# Mutating a nanobody against the Rieske domain of nvd

The target is the Rieske domain of cholesterol 7-desaturase nvd from Drosophila melanogaster.

Target sequence: YGILKSSQLKAGEATCVSCLGEDLVIFRSKKDIVFILDAYCPHLGANLGIGGSVADDCVICPFHQWKFRGTDGLCINIPYSTSVPKGSKLKKWISQEVDGFIFI

Starting nanobody, numbered sequentially rather than by an antibody scheme: EVQLVESGGGLVQPGGSLTLSCAASGFSISIYDMAWYRQAPGKKRELVAGITSKGIPEYMDSVKGRFTISRDNAKNSVYLQMNSLRAEDTAVYYCAAFNIEEEIYRYWGQGTLVTVSS

Every structure and binding outcome here comes from a prediction, and none from a measurement.

## 1. F98M and R106G

In the binder's CDR3, Phe98 rests against target His43 and Trp66, while Arg106 hydrogen-bonds to the backbone of target Pro42 and His43. If the starting design acquires F98M and R106G, which way does predicted binding move?

Downward, most likely. The candidate cannot be placed reliably on the target, and neither mutation can be blamed alone. The starting design remains the incumbent, the best design so far.

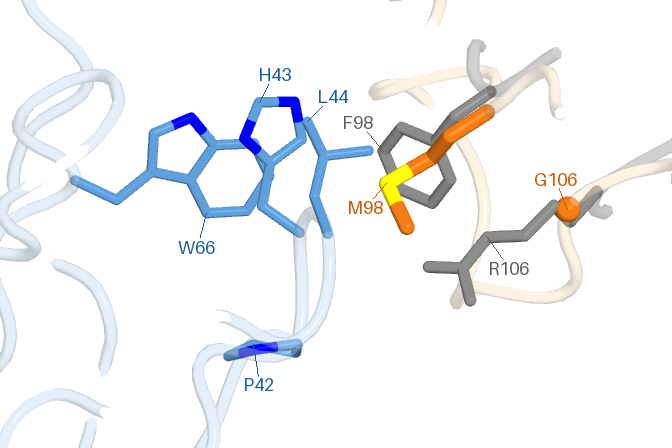
F98M and R106G near target Pro42, His43, Leu44 and Trp66, with old side chains gray, new ones orange and target residues blue. Here and below, any dashes link polar atoms that lie close in one sampled model; some don't hold up in repeat predictions, and the text doesn't count them.

## 2. G50P and I100R

Binder Gly50, in CDR2, grazes target Leu44, Phe63 and His64. Ile100, in CDR3, lies against target Trp66, Tyr80 and Pro85. Is binding impaired by G50P with I100R?

Yes, it is predicted to be impaired, and both are dropped. No dependable complex emerges. Proline may strain the backbone, or charged arginine may suit the ring-lined patch poorly.

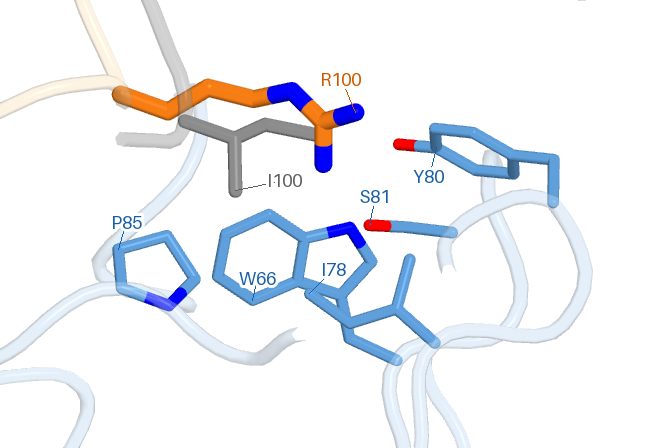
I100R with target Trp66, Ile78, Tyr80, Ser81 and Pro85.

## 3. E58A

Glu58, in the binder's CDR2, leans on target Phe63 and His64. What outcome would you predict for complex formation after E58A?

Complex formation is predicted to be favoured, and E58A joins the incumbent. Alanine touches the same two residues. Its methyl group probably supplies enough contact while avoiding the cost of partly burying a carboxylate beside a phenyl ring.

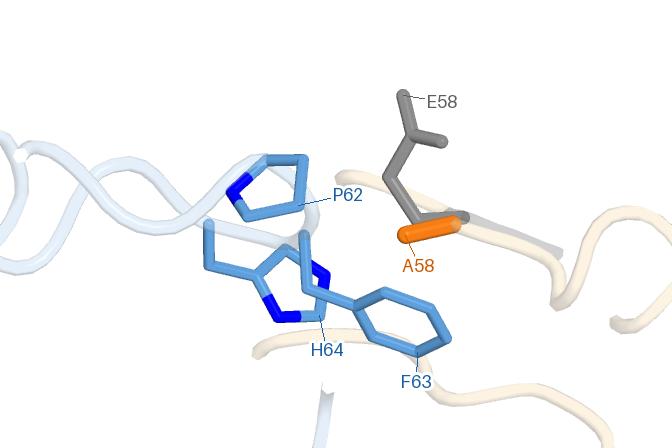
E58A with target Pro62, Phe63 and His64.

## 4. K54V

Binder Lys54, in CDR2, sits against target Tyr80. Does the K54V candidate bind more tightly than the incumbent?

No, predicted binding is essentially unchanged, so lysine stays. Valine also meets Tyr80, which suggests that this contact can do without a positive charge.

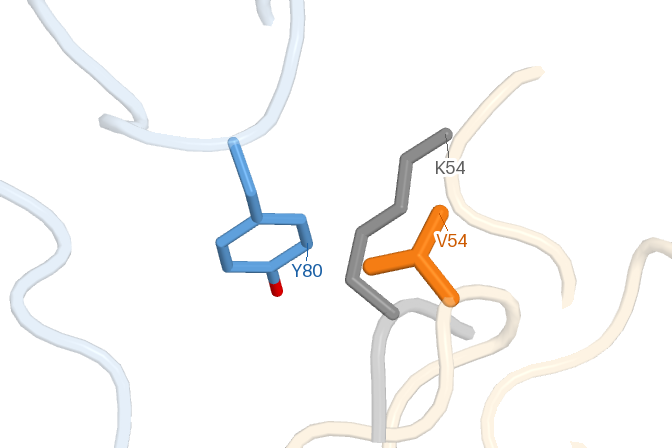
K54V beside target Tyr80.

## 5. K54H

An imidazole ring now replaces the same CDR2 lysine next to target Tyr80. What consequence does K54H have for binding?

Essentially none is predicted, and the incumbent stands. Histidine only brushes Tyr80. Binder Ile56 gains contact with that tyrosine, while binder Asp33 loses its hydrogen bond to it. These shifts may offset one another, or each may matter little.

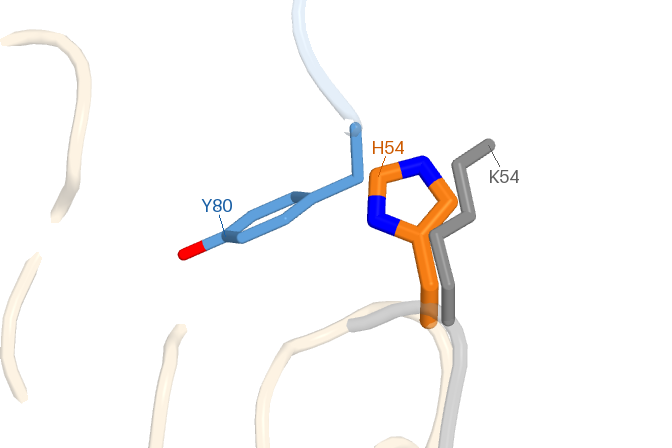
K54H beside target Tyr80.

## 6. A35Q and R106L

Binder Ala35, in CDR1, touches target Leu44, and CDR3's Arg106 hydrogen-bonds to the target backbone at Pro42 and His43. Were the incumbent to acquire A35Q and R106L, where would binding go?

Sharply downward, by prediction, so neither is kept. The model finds no convincing arrangement. A longer, polar glutamine may crowd target Leu44, but its effect cannot be separated from that of replacing the arginine.

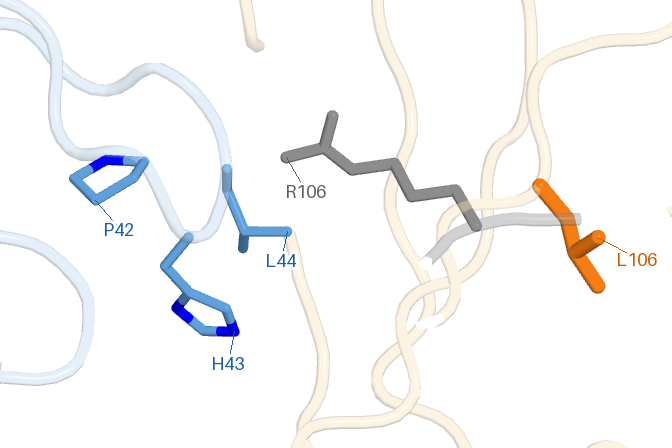
R106L with target Pro42, His43 and Leu44.

## 7. T52M

Thr52, in the binder's CDR2, contacts target His64 and Tyr80. Does T52M impair binding?

Yes, computed binding suffers, and threonine stays. The new contacts are unknown because the candidate's placement is uncertain. Methionine's long, flexible chain may fit poorly where a short, branched one meets the two rings.

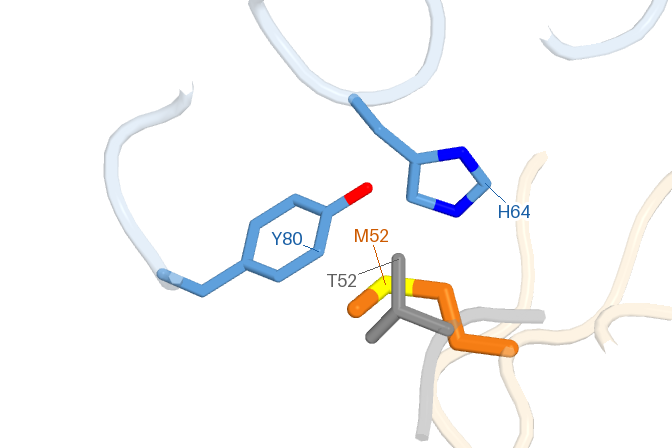
T52M with target His64 and Tyr80.

## 8. I100W

Binder Ile100, in CDR3, nestles against target Trp66, Tyr80 and Pro85. How would you expect I100W to affect complex formation?

It is predicted to leave complex formation about the same, and is not adopted. Tryptophan keeps target Trp66 and Pro85 and reaches Ile78 and Val84, but leaves Tyr80. That tyrosine gains contact with binder Ile56 and loses its hydrogen bond with binder Asp33. The larger side chain seems to trade contacts without net benefit.

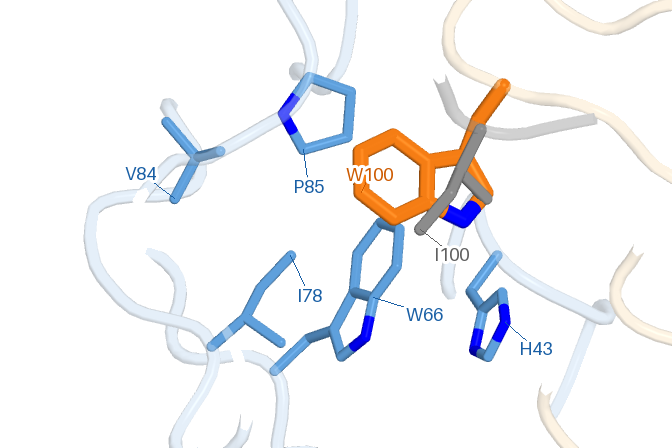
I100W, with the old binder laid onto the new pose, near target His43, Trp66, Ile78, Val84 and Pro85.

## 9. G50I and I104M

Binder Gly50 skims target Leu44, Phe63 and His64, while Ile104, in CDR3, touches target Pro85. Does a candidate with G50I and I104M bind more tightly than the incumbent?

No; predicted binding is far weaker, and both are discarded. There is no trustworthy complex to inspect. Isoleucine may overfill the space that glycine leaves open, although the methionine could also contribute.

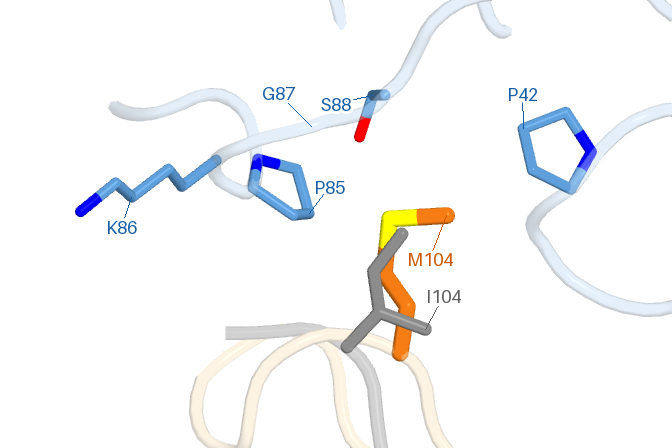
I104M with target Pro42, Pro85, Lys86, Gly87 and Ser88.

## 10. G50R

Here CDR2's Gly50, in faint contact with target Leu44, Phe63 and His64, changes alone. What does G50R do to binding?

Modelled binding becomes much weaker, so glycine stays. The candidate finds no reliable position on the target. Glycine's sparse contacts probably reflect a tight space, where having no side chain lets the target approach closely.

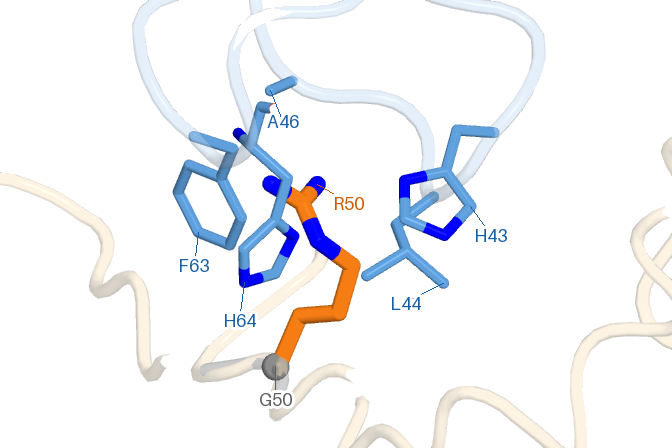
G50R, laid onto the earlier design's pose, with target His43, Leu44, Ala46, Phe63 and His64.

## 11. T52I

Binder Thr52 still lies against target His64 and Tyr80. Supposing the incumbent takes on T52I, in which direction does predicted binding move?

Upward, most likely, and the incumbent now carries E58A and T52I. Isoleucine keeps both contacts, and binder Lys54 gains a hydrogen bond to the backbone of target Tyr80. Binder Asp33 loses its packing with target His43 and its hydrogen bond to Tyr80, and binder Ala58 parts from target His64.

Unlike methionine, isoleucine retains threonine's branching near the backbone. It plausibly preserves the fit while offering the rings more nonpolar surface.

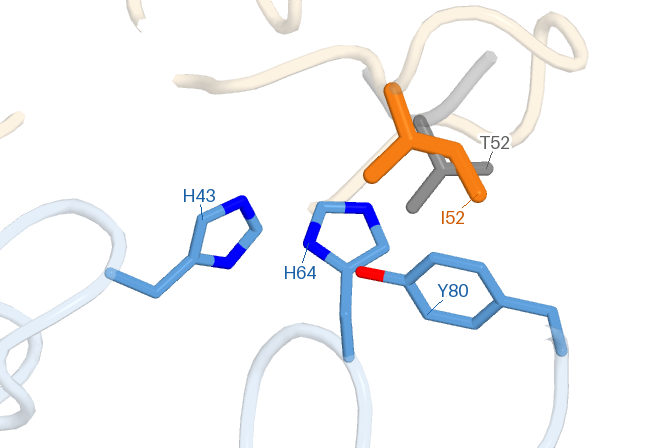
T52I with target His43, His64 and Tyr80.

## 12. F98V and I104F

In the incumbent's CDR3, Phe98 now touches target Leu44, and Ile104 meets target Pro42, Trp66 and Pro85. Is binding impaired by F98V with I104F?

Not at all; it is predicted to be enhanced, and both are carried forward. Val98 keeps the Leu44 contact, while Phe104 retains isoleucine's partners and adds target His43, Gly87 and Ser88. Binder Tyr37, Ala58 and Ile100 gain packing with target Leu44, His64 and Pro85, respectively. Ile100 leaves target Trp66, and binder Glu102 loses a backbone hydrogen bond with target Lys86.

Shrinking one side chain may make room for the other's broad aromatic face, but the gain belongs to the pair.

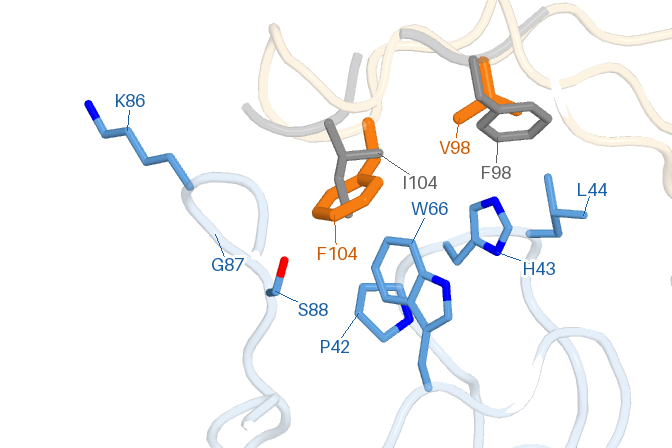
I104F and F98V with target Pro42, His43, Leu44, Trp66, Lys86, Gly87 and Ser88.

## 13. G50R and I52V

In the binder's CDR2, Gly50 lightly touches target Leu44, Phe63 and His64, and Ile52 presses against target His64 and Tyr80. What do you predict for complex formation with G50R and I52V?

It is predicted to be strongly disfavoured, and the incumbent holds. No credible bound structure results. Arginine is the likelier cause, given its earlier effect alone, so this says little about valine.

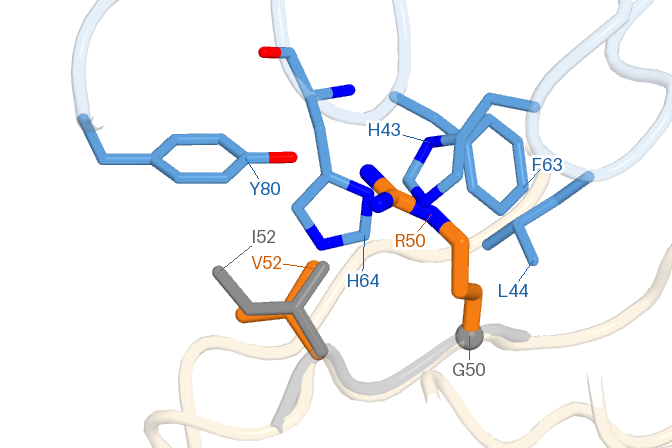
G50R and I52V, laid onto the earlier design's pose, with target His43, Leu44, Phe63, His64 and Tyr80.

## 14. E103T

Binder Glu103, in CDR3, only just reaches target Lys86. Does the E103T candidate hold the target more tightly than the incumbent?

No, computed binding is essentially unchanged, and glutamate stays. Threonine's contact with Lys86 is similarly faint, suggesting that the opposite charges contribute little here.

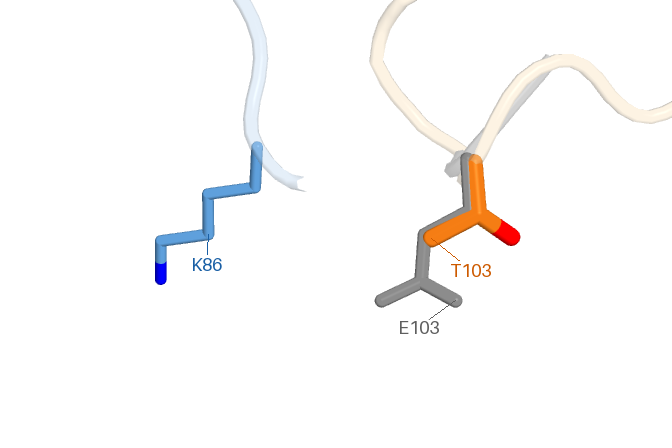
E103T beside target Lys86.

## 15. F104T

Phe104, in the binder's CDR3, spans target Pro42, His43, Trp66, Pro85, Gly87 and Ser88. What follows for binding from F104T?

Binding is expected to become much weaker, so phenylalanine is retained. Threonine makes no lasting contact with the target. Binder Ile100 regains target Trp66, but the salt bridge between binder Lys44 and target Asp23 disappears. A small polar side chain apparently cannot fill the space that the ring occupies.

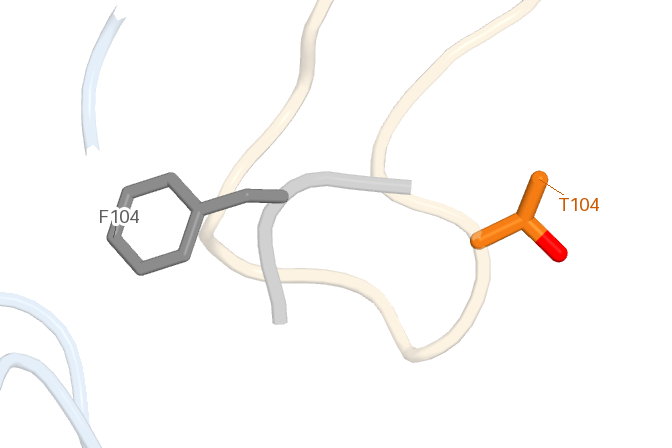
F104T, with the old binder laid onto the new pose and no target residue close enough to be drawn.

## 16. A58I

Binder Ala58, in CDR2, sits against target Phe63 and His64. If the incumbent acquires A58I, which way does binding shift?

Steeply downward in the prediction, and alanine stays. Isoleucine touches both residues, but binder Tyr37 loses its packing with target Leu44, as does binder Ile56 with target His64. The added bulk probably wedges the surfaces apart. Alanine outperforms both glutamate and isoleucine, which points to small size as its advantage.

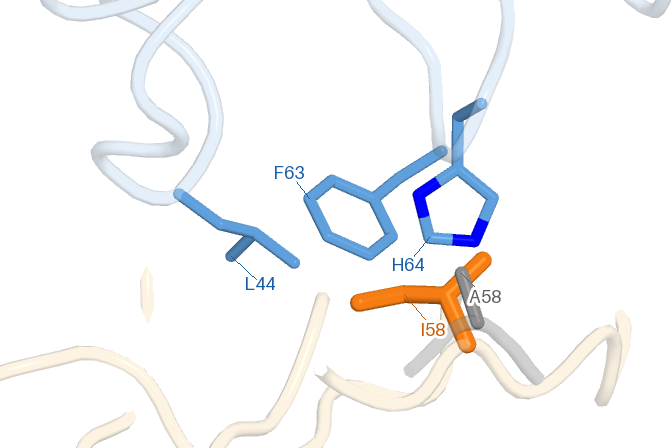
A58I with target Leu44, Phe63 and His64.

## 17. R106G

Arg106, in the binder's CDR3, hydrogen-bonds to the backbone of target Pro42 and His43. Is binding impaired by R106G alone?

No, it is predicted to be preserved, though without a gain the incumbent stays. Glycine has no persistent target contact, and binder Ile100 picks up target Trp66. The arginine's hydrogen bonds may barely repay the cost of desolvating and immobilizing it. This casts suspicion on F98M and A35Q in the earlier pairs, although those candidates have different backgrounds and one uses leucine here.

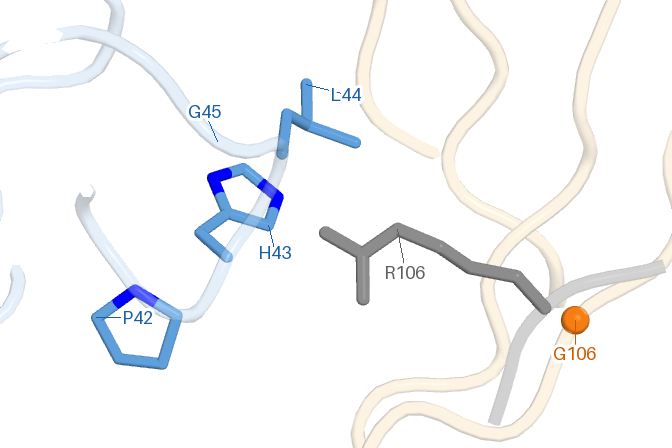
R106G with target Pro42, His43, Leu44 and Gly45.

## The final design and what the target wants

The best design is candidate 12, carrying T52I, E58A, F98V and I104F. It is predicted to bind far better than the starting nanobody, with a confidently modelled interface.

Final sequence: EVQLVESGGGLVQPGGSLTLSCAASGFSISIYDMAWYRQAPGKKRELVAGIISKGIPAYMDSVKGRFTISRDNAKNSVYLQMNSLRAEDTAVYYCAAVNIEEEFYRYWGQGTLVTVSS

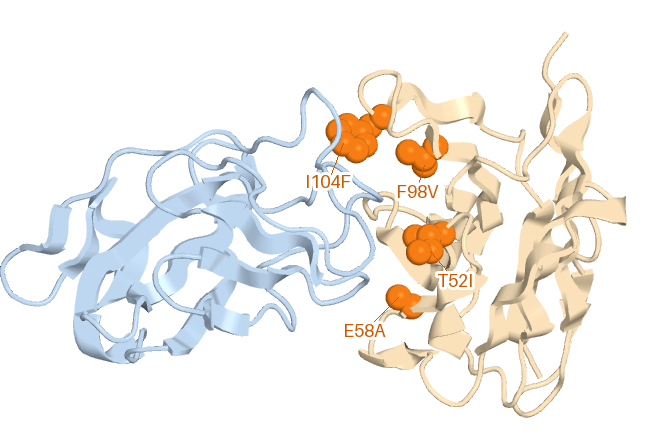
The final complex, with the target pale blue, the binder pale orange and side chains that differ from the start as orange spheres.

The predictions favor nonpolar side chains sized to their sites. In CDR3, they favor phenylalanine at binder position 104, against target Pro42, His43, Trp66 and Pro85, accompanied by a compact valine at binder position 98. In CDR2, they favor glycine at 50, branched isoleucine at 52 against target His64 and Tyr80, and small alanine at 58 against target Phe63 and His64.

Around these, binder Ala35, Tyr37, Leu47 and Met60 together cover target Leu44 and Phe63. Binder Asp33, Tyr37 and Ile56 hydrogen-bond to target His43, Leu44 and His64, respectively, and binder Lys44 pairs with target Asp23. None of these binder residues is mutated alone, so their individual importance is uncertain. Binder positions 54, 100, 103 and 106 tolerate the single mutations tried, without predicted gain.

The predictions argue against bulk at binder positions 50 and 58, a long unbranched chain at 52 and a small polar residue at 104.